The target is a muconolactone isomerase domain-containing protein from Avibacterium.

Target sequence: MSYFKLTRRLPIFSDVSLVIIDRIAKSEAQAKAYQQTRWRKAGEILTVAPMPERGFAVLIRGELGGFGKTWLYAVTQTEREAQKIAHHTAKAFPFLGVEIMPLNDMRLNSYFLTNETEGDK

Starting binder sequence: MKIVYKGKDFSLGIIKNTEEELVLAIIDKDGNELQITIDKDGKISAKIINNKKPEVSFEELIKQLKKLLKKEKSKETKKALRSLIIYFALADN

The two are predicted to dock like this:
């Protein structure tokens, strides 16, 4: 059994895209429904891929100019993979905070789709 | 201040452009202003002038910052501008 990640690819430069995770779904049907209905800007691509139910999340956050938020940046199977991503991200963007937590951390609940939240949040 | 872009919703200006730093101003139609400083080492900082961040179109802001990036010759400033553009693309999500 697996979870499904909804990844959003943000084209920023011709040679650079940024990928974040919009949501995690517990079923492929939920993920595909979200993919079909979720609004996206021109050039953005929203994809569905399987992911393990256990593992680690990498979150990024920023406070620059009051426009800050927290974004789900990656999910990994092992803490070591998450640490490598966090390290490289912190070096590339020194003004962003980076945090690692297990996928079962309750602070991640808002990233999981429910029957009632598809496209509404 | 040199106005680089003036739109209905916000303006982008250059307050200072020296070897030591580049200082940008983002000002919305209500006068709320954010100043962004890129120093000689490429470090980015920001200051909200009126205790309220300006309302901006991120899409247009990114477009204008890309124009500045294209003209910029300093390697460290170009890196900082690219990082800033990526940040605003994230903030738009």

None of these binders has been made or tested, so every structure and binding effect here is a prediction.

The first step changes the binder's tyrosine 87 to glycine, which appears strongly detrimental to predicted binding. From the second helix, Tyr87 lies against target Gly62, Leu64, Phe95 and Leu96 and hydrogen-bonds to the Leu64 backbone. Glycine only grazes this patch, probably leaving a greasy hollow unfilled. The starting design remains the reference, the best design so far.

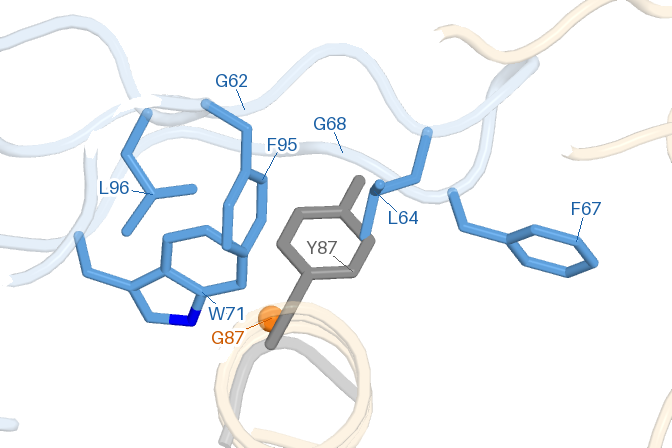
Tyrosine 87 to glycine near target Gly62, Leu64, Phe95 and Leu96, with the old side chain gray, the new one orange and target residues blue. These views use one predicted model apiece and draw its polar contacts as dashes; the description keeps to bonds found in a majority of the models.

The model suggests that changing leucine 34 to glutamine leaves affinity lower than before. On the binder's fourth strand, Leu34 covers target Gly65 and Phe67. Glutamine keeps Phe67 and hydrogen-bonds to the target's Leu64 backbone, but gives up Gly65. The polar bond apparently does not repay the lost nonpolar cover.

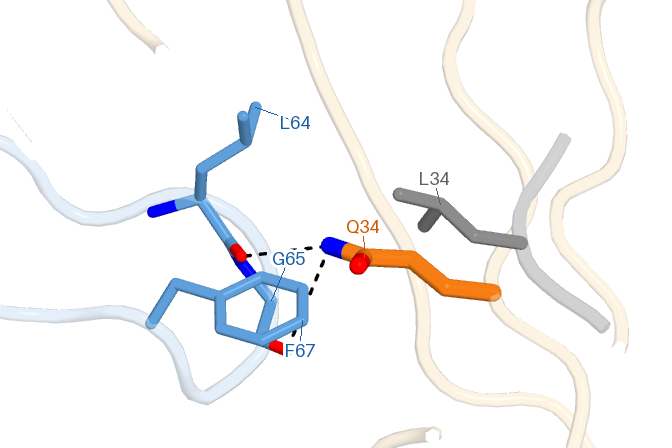
Leucine 34 to glutamine beside target Leu64, Gly65 and Phe67.

For the variant with arginine 82 to aspartate and asparagine 93 to aspartate, predicted affinity falls sharply. In the reference, binder Arg82 touches target Phe13 and forms a salt bridge with Asp15, while the terminal Asn93 meets target Leu10 and Lys69. The variant cannot be placed reliably on the target, so its contacts are unknown. Repulsion from target Asp15 is one possible cause.

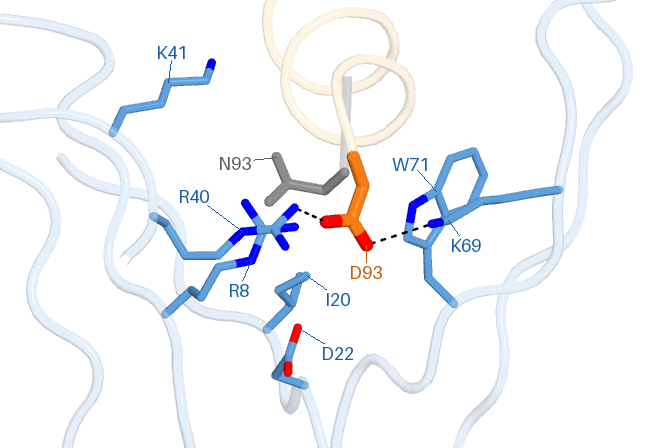
Asparagine 93 to aspartate among target Arg8, Ile20, Asp22, Lys69 and Trp71.

Changing leucine 34 to lysine and alanine 46 to valine greatly hurts modelled binding. Like glutamine, Lys34 retains target Phe67 but loses Gly65. Val46, on the fifth strand, adds Gly65 to alanine's contact with target Leu64, yet binder Ile44 loses Leu64. Charge on a nonpolar patch, crowding or both could be responsible.

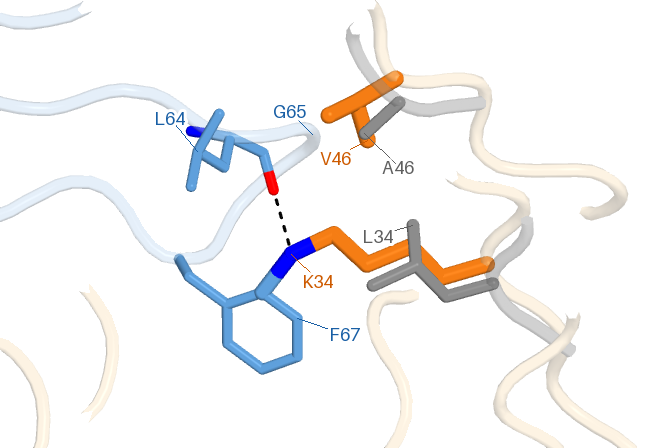
Leucine 34 to lysine and alanine 46 to valine near target Leu64, Gly65 and Phe67.

The next step, alanine 46 to glycine, serine 83 to phenylalanine and alanine 91 to leucine, appears to boost predicted binding. On the second helix, Phe83 reaches target Pro94 as well as Phe95, and Leu91 settles against target Phe67 and Trp71, which alanine only brushed. Gly46 recedes from target Leu64 as binder Ile36 moves into contact with it. Burying more nonpolar surface is a plausible explanation, though this step cannot divide the credit. All three changes enter the reference.

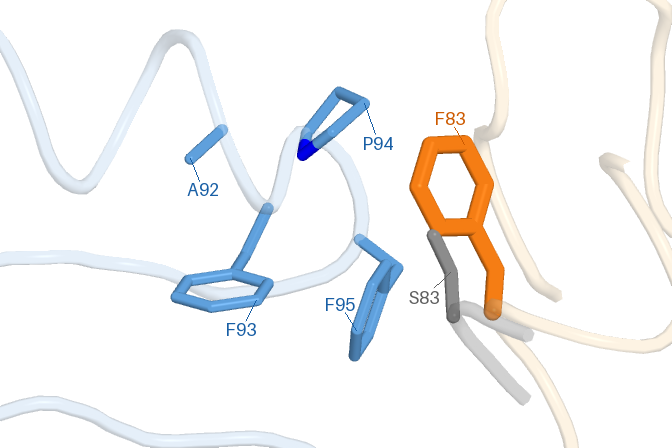
Serine 83 to phenylalanine beside target Ala92, Phe93, Pro94 and Phe95.

Taken alone, leucine 91 to glycine greatly weakens predicted affinity. The contact with target Phe67 disappears, that with Trp71 becomes faint, and binder Leu90 slips off target Ile60. This supports a role for leucine between the aromatic rings, although glycine may also loosen the helix.

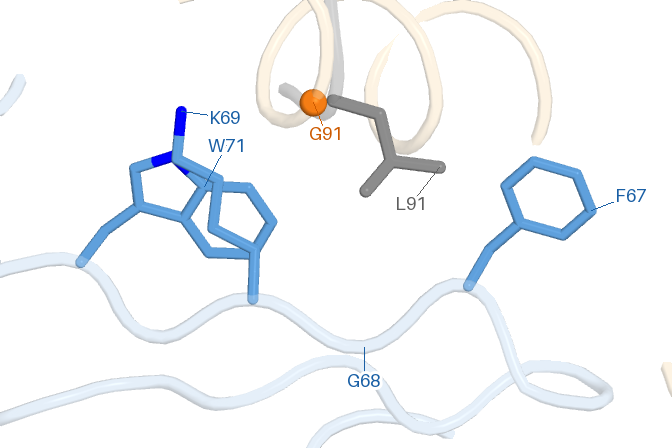
Leucine 91 to glycine near target Phe67, Gly68, Lys69 and Trp71.

Together, lysine 66 to isoleucine, arginine 82 to histidine and isoleucine 85 to leucine appear detrimental to computed binding. All three original side chains surround target Phe13, with Lys66 reaching from the first helix to hydrogen-bond to the target's Ile12 backbone. Ile66 and Leu85 still touch the ring, but that bond is gone and His82 makes no lasting contact, forfeiting the salt bridge to target Asp15. This edge seems to suit long, positively charged side chains.

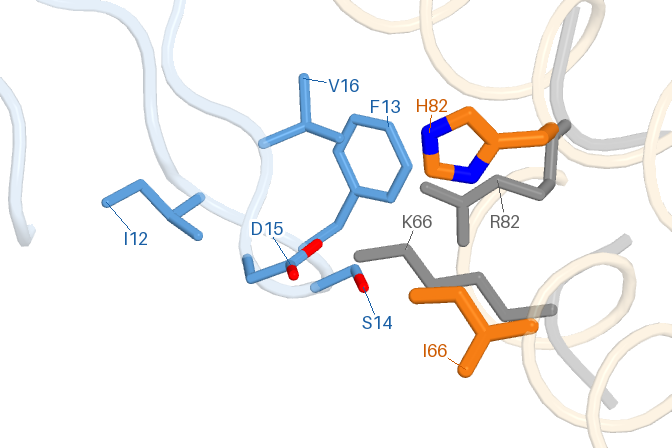
Arginine 82 to histidine and lysine 66 to isoleucine around target Ile12, Phe13 and Asp15.

The model suggests that asparagine 93 to serine leaves affinity about where it was. Either side chain rests against target Leu10, so the binder's last residue seems not to need its amide. The reference keeps asparagine.

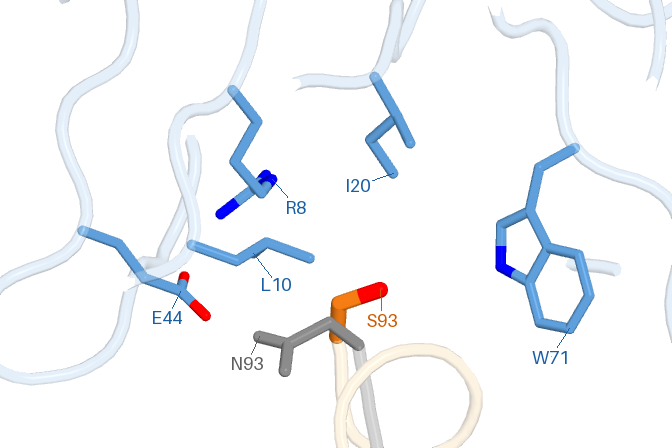
Asparagine 93 to serine near target Arg8, Leu10, Ile20 and Trp71.

For the lysine 53 to glutamine variant, predicted affinity falls. Both versions of this loop residue lie along target Gly66 and Phe67, but the hydrogen bond moves from the backbone of Gly66 to that of Phe67. Binder Leu90 also loses target Ile60 and Leu96, suggesting that lysine helps seat the wider interface.

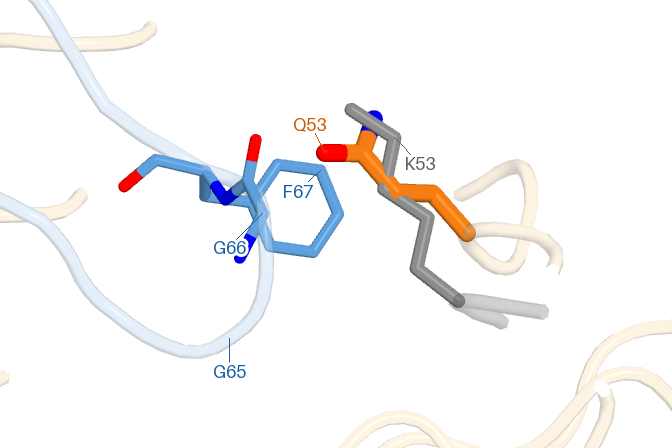
Lysine 53 to glutamine beside target Gly65, Gly66 and Phe67.

The isoleucine 44 to leucine change helps modelled binding and is carried into the reference. From the fifth strand, both isomers touch target Leu64 and Phe95, and the backbone of binder Asp92 now hydrogen-bonds to target Lys41. Leucine branches farther from the backbone and may fit more comfortably, but the contacts do not clearly explain the gain.

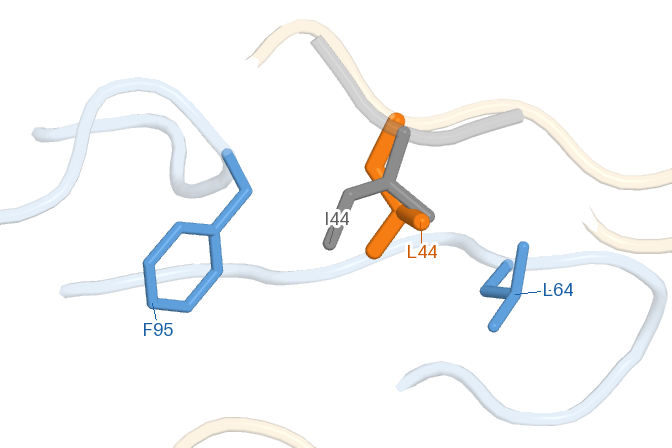
Isoleucine 44 to leucine with target Leu64 and Phe95.

Combining glycine 46 to leucine with phenylalanine 83 to threonine appears to compromise predicted binding severely. Leu46 presses against target Leu64 and Gly65, while binder Ile36 and Leu44 both lose Leu64, echoing the displacement seen with valine. Thr83 keeps target Phe95 but not Pro94, and the backbone hydrogen bond between binder Gly42 and Phe95 breaks. Crowding at one site and lost cover at the other may both contribute.

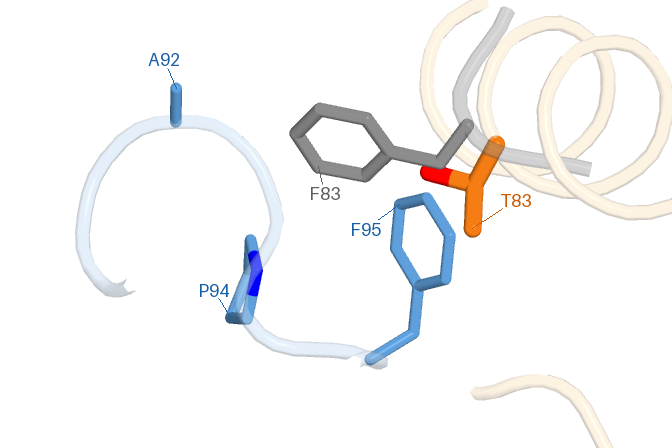
Phenylalanine 83 to threonine near target Ala92, Pro94 and Phe95.

Changing isoleucine 38 to valine and isoleucine 48 to lysine improves predicted affinity, and both join the reference. Position 38, on the fourth strand, stays clear of the target, while Lys48, on the fifth, touches target Gly65 as isoleucine did. Elsewhere, binder Val56 gains target Phe67 and binder Leu91 gains Gly68. A subtle reseating is possible, but neither change's own contacts explain the result.

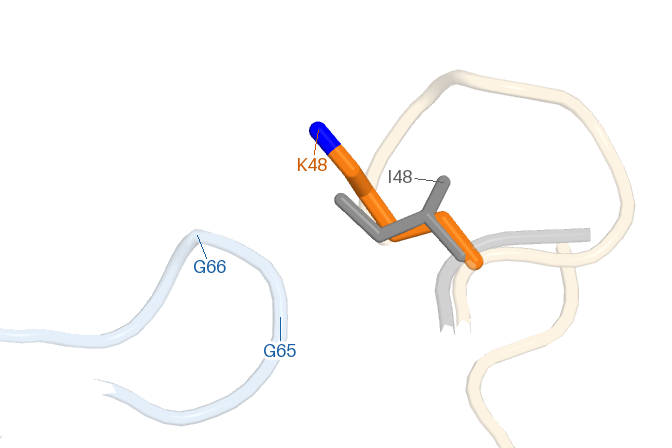
Isoleucine 48 to lysine beside target Gly65 and Gly66.

The set of lysine 43 to arginine, phenylalanine 88 to methionine and leucine 90 to alanine appears highly detrimental to modelled binding. Binder Leu90 sits among target Leu18, Ile60, Trp71 and Leu96, and alanine no longer reaches Ile60 or Leu96. Met88 has only a faint hold on target Leu64, where phenylalanine was snug. Arg43 makes firmer contact with target Pro94, which probably cannot offset the emptied nonpolar space.

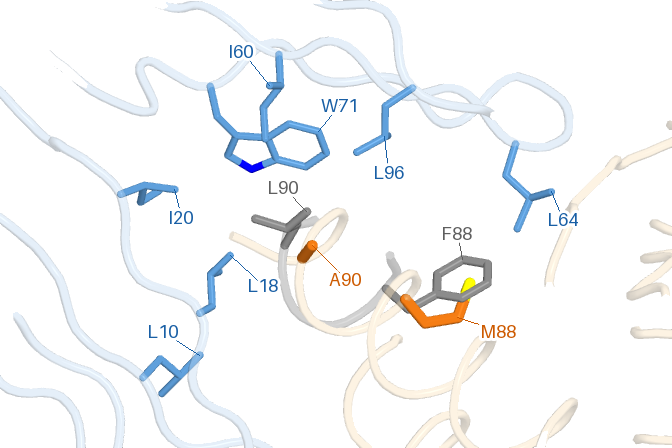
Leucine 90 to alanine and phenylalanine 88 to methionine among target Leu18, Ile60, Leu64, Trp71 and Leu96.

The model suggests that isoleucine 85 to threonine with tyrosine 87 to valine leaves affinity far lower than before. Thr85 still meets target Phe13. Val87 retains only target Phe95, giving up Gly62, Leu64, Leu96 and tyrosine's hydrogen bonds, which in this reference go to the Glu63 and Phe67 backbones. Given the earlier glycine result, the shortened side chain at 87 is the likelier cause.

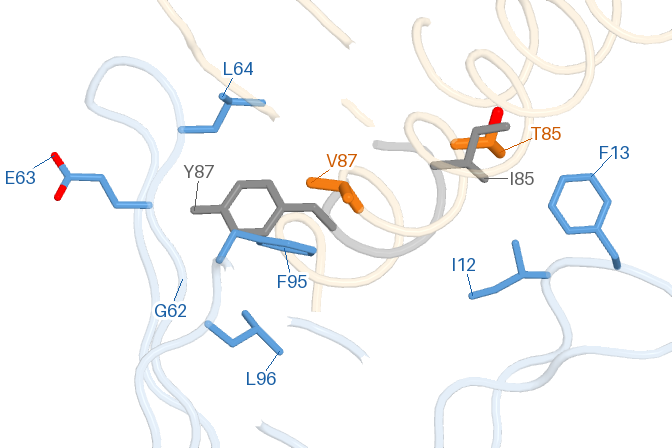
Tyrosine 87 to valine and isoleucine 85 to threonine near target Phe13, Gly62, Leu64, Phe95 and Leu96.

With leucine 34 to valine, leucine 91 to tyrosine and asparagine 93 to tyrosine, predicted affinity falls. Val34 preserves leucine's partners. Tyr91 keeps target Phe67 but trades Gly68 and Trp71 for Lys69, while Tyr93 spreads from target Leu10 onto Arg8, Ile20 and Trp71. Binder Gly42 and Tyr87 lose their hydrogen bonds to target Phe95 and Glu63, respectively, so the added bulk may disturb the existing fit.

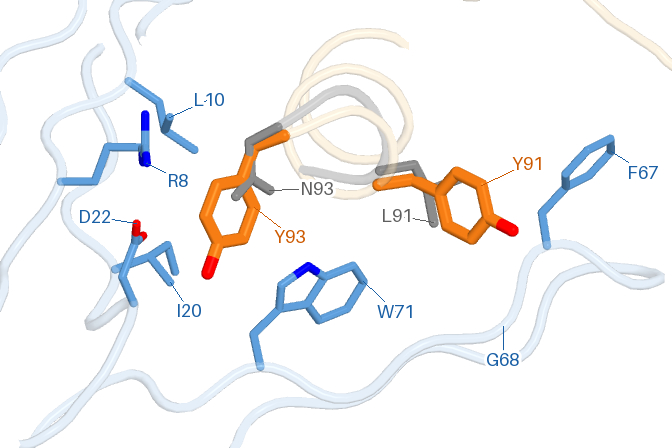
Asparagine 93 to tyrosine and leucine 91 to tyrosine around target Arg8, Leu10, Ile20, Phe67 and Trp71.

Changing isoleucine 36 to tryptophan and aspartate 41 to phenylalanine badly hurts computed binding. Despite its size, Trp36 only skims target Leu64, where isoleucine sat firmly, and binder Phe88 loses Leu64 too. In the adjoining loop, Phe41 lacks even aspartate's faint contact with target Pro94. These rings seem to add bulk without finding a surface that fits them.

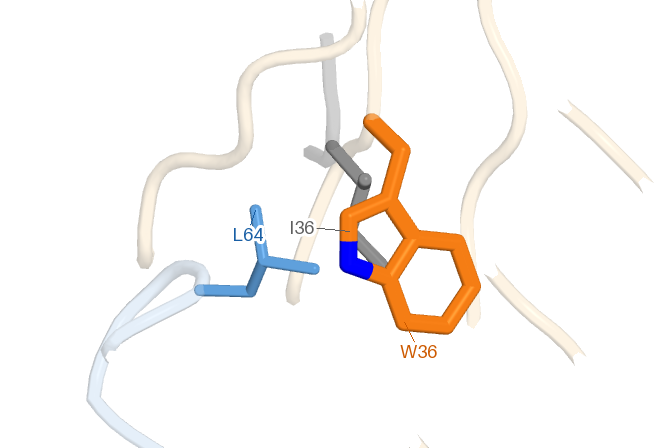
Isoleucine 36 to tryptophan next to target Leu64.

On its own, tyrosine 87 to glutamine appears to compromise predicted binding. Glutamine reaches target Gly62 and Phe95 and keeps the hydrogen bond to the Glu63 backbone, but loses Leu64, Leu96 and the bond to Phe67. The penalty is milder than with glycine, suggesting that length and a polar tip replace part of what tyrosine supplies.

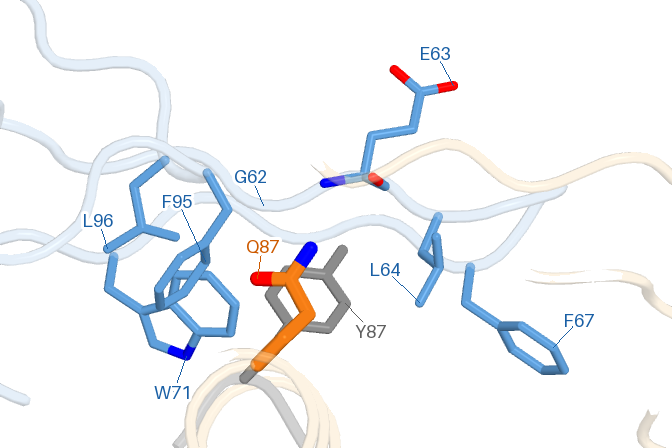
Tyrosine 87 to glutamine among target Gly62, Glu63, Leu64, Phe67, Phe95 and Leu96.

Changing lysine 53 to glutamate, phenylalanine 83 to serine and tyrosine 87 to alanine greatly weakens predicted affinity. Glu53 stays against target Gly66 and Phe67 but cannot donate lysine's hydrogen bond. Ser83 and Ala87 each retain only target Phe95. The losses resemble those seen earlier at these positions, though their shares cannot be separated.

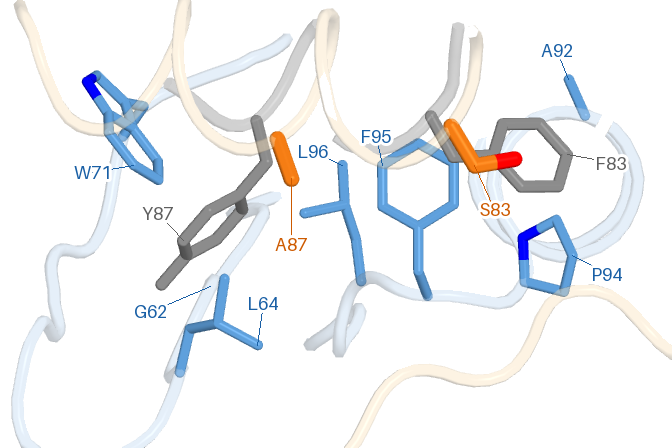
Tyrosine 87 to alanine and phenylalanine 83 to serine near target Gly62, Leu64, Pro94, Phe95 and Leu96.

The best design is therefore the reference carrying Val38, Leu44, Gly46, Lys48, Phe83 and Leu91. It is predicted to bind far better than the start, with a confidently modelled interface.

Final binder sequence: MKIVYKGKDFSLGIIKNTEEELVLAIIDKDGNELQITVDKDGKLSGKKINNKKPEVSFEELIKQLKKLLKKEKSKETKKALRFLIIYFALLDN

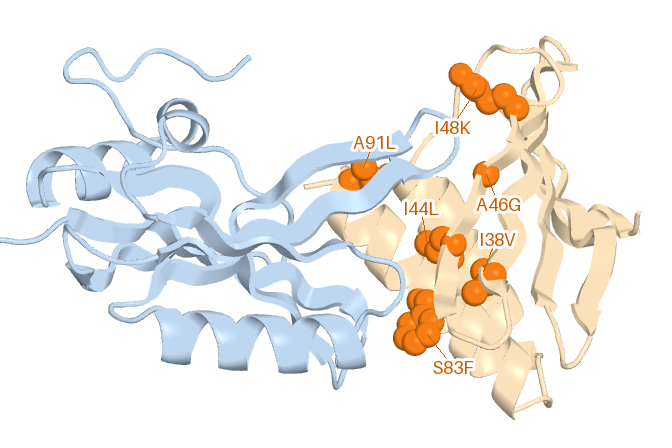
The final complex, with the target pale blue, the binder pale orange and side chains that differ from the start as orange spheres.

The predictions favor a binder whose second helix fills the target's nonpolar surface with well-fitted side chains. The firmest evidence is for Tyr87, whose ring lies among target Leu64, Phe95 and Leu96 while its hydroxyl reaches the backbone, and for Leu91 against target Phe67 and Trp71. Combined changes also support Phe83 over target Pro94 and Phe95, and Leu90 beside target Ile60 and Leu96.

On the binder's strands, the predictions favor leucine at 34 and 44 and, less certainly, isoleucine at 36 with a tiny residue at 46, leaving room around target Leu64. At the edges they favor Lys53 bonding to the target's Gly66 backbone and, tentatively, Lys66 and Arg82 around target Phe13. Binder position 93 tolerates serine as well as asparagine. They argue against shrinking the helix's nonpolar anchors, putting polar residues at 34, removing those edge charges, or adding large rings where they displace contacts that already fit.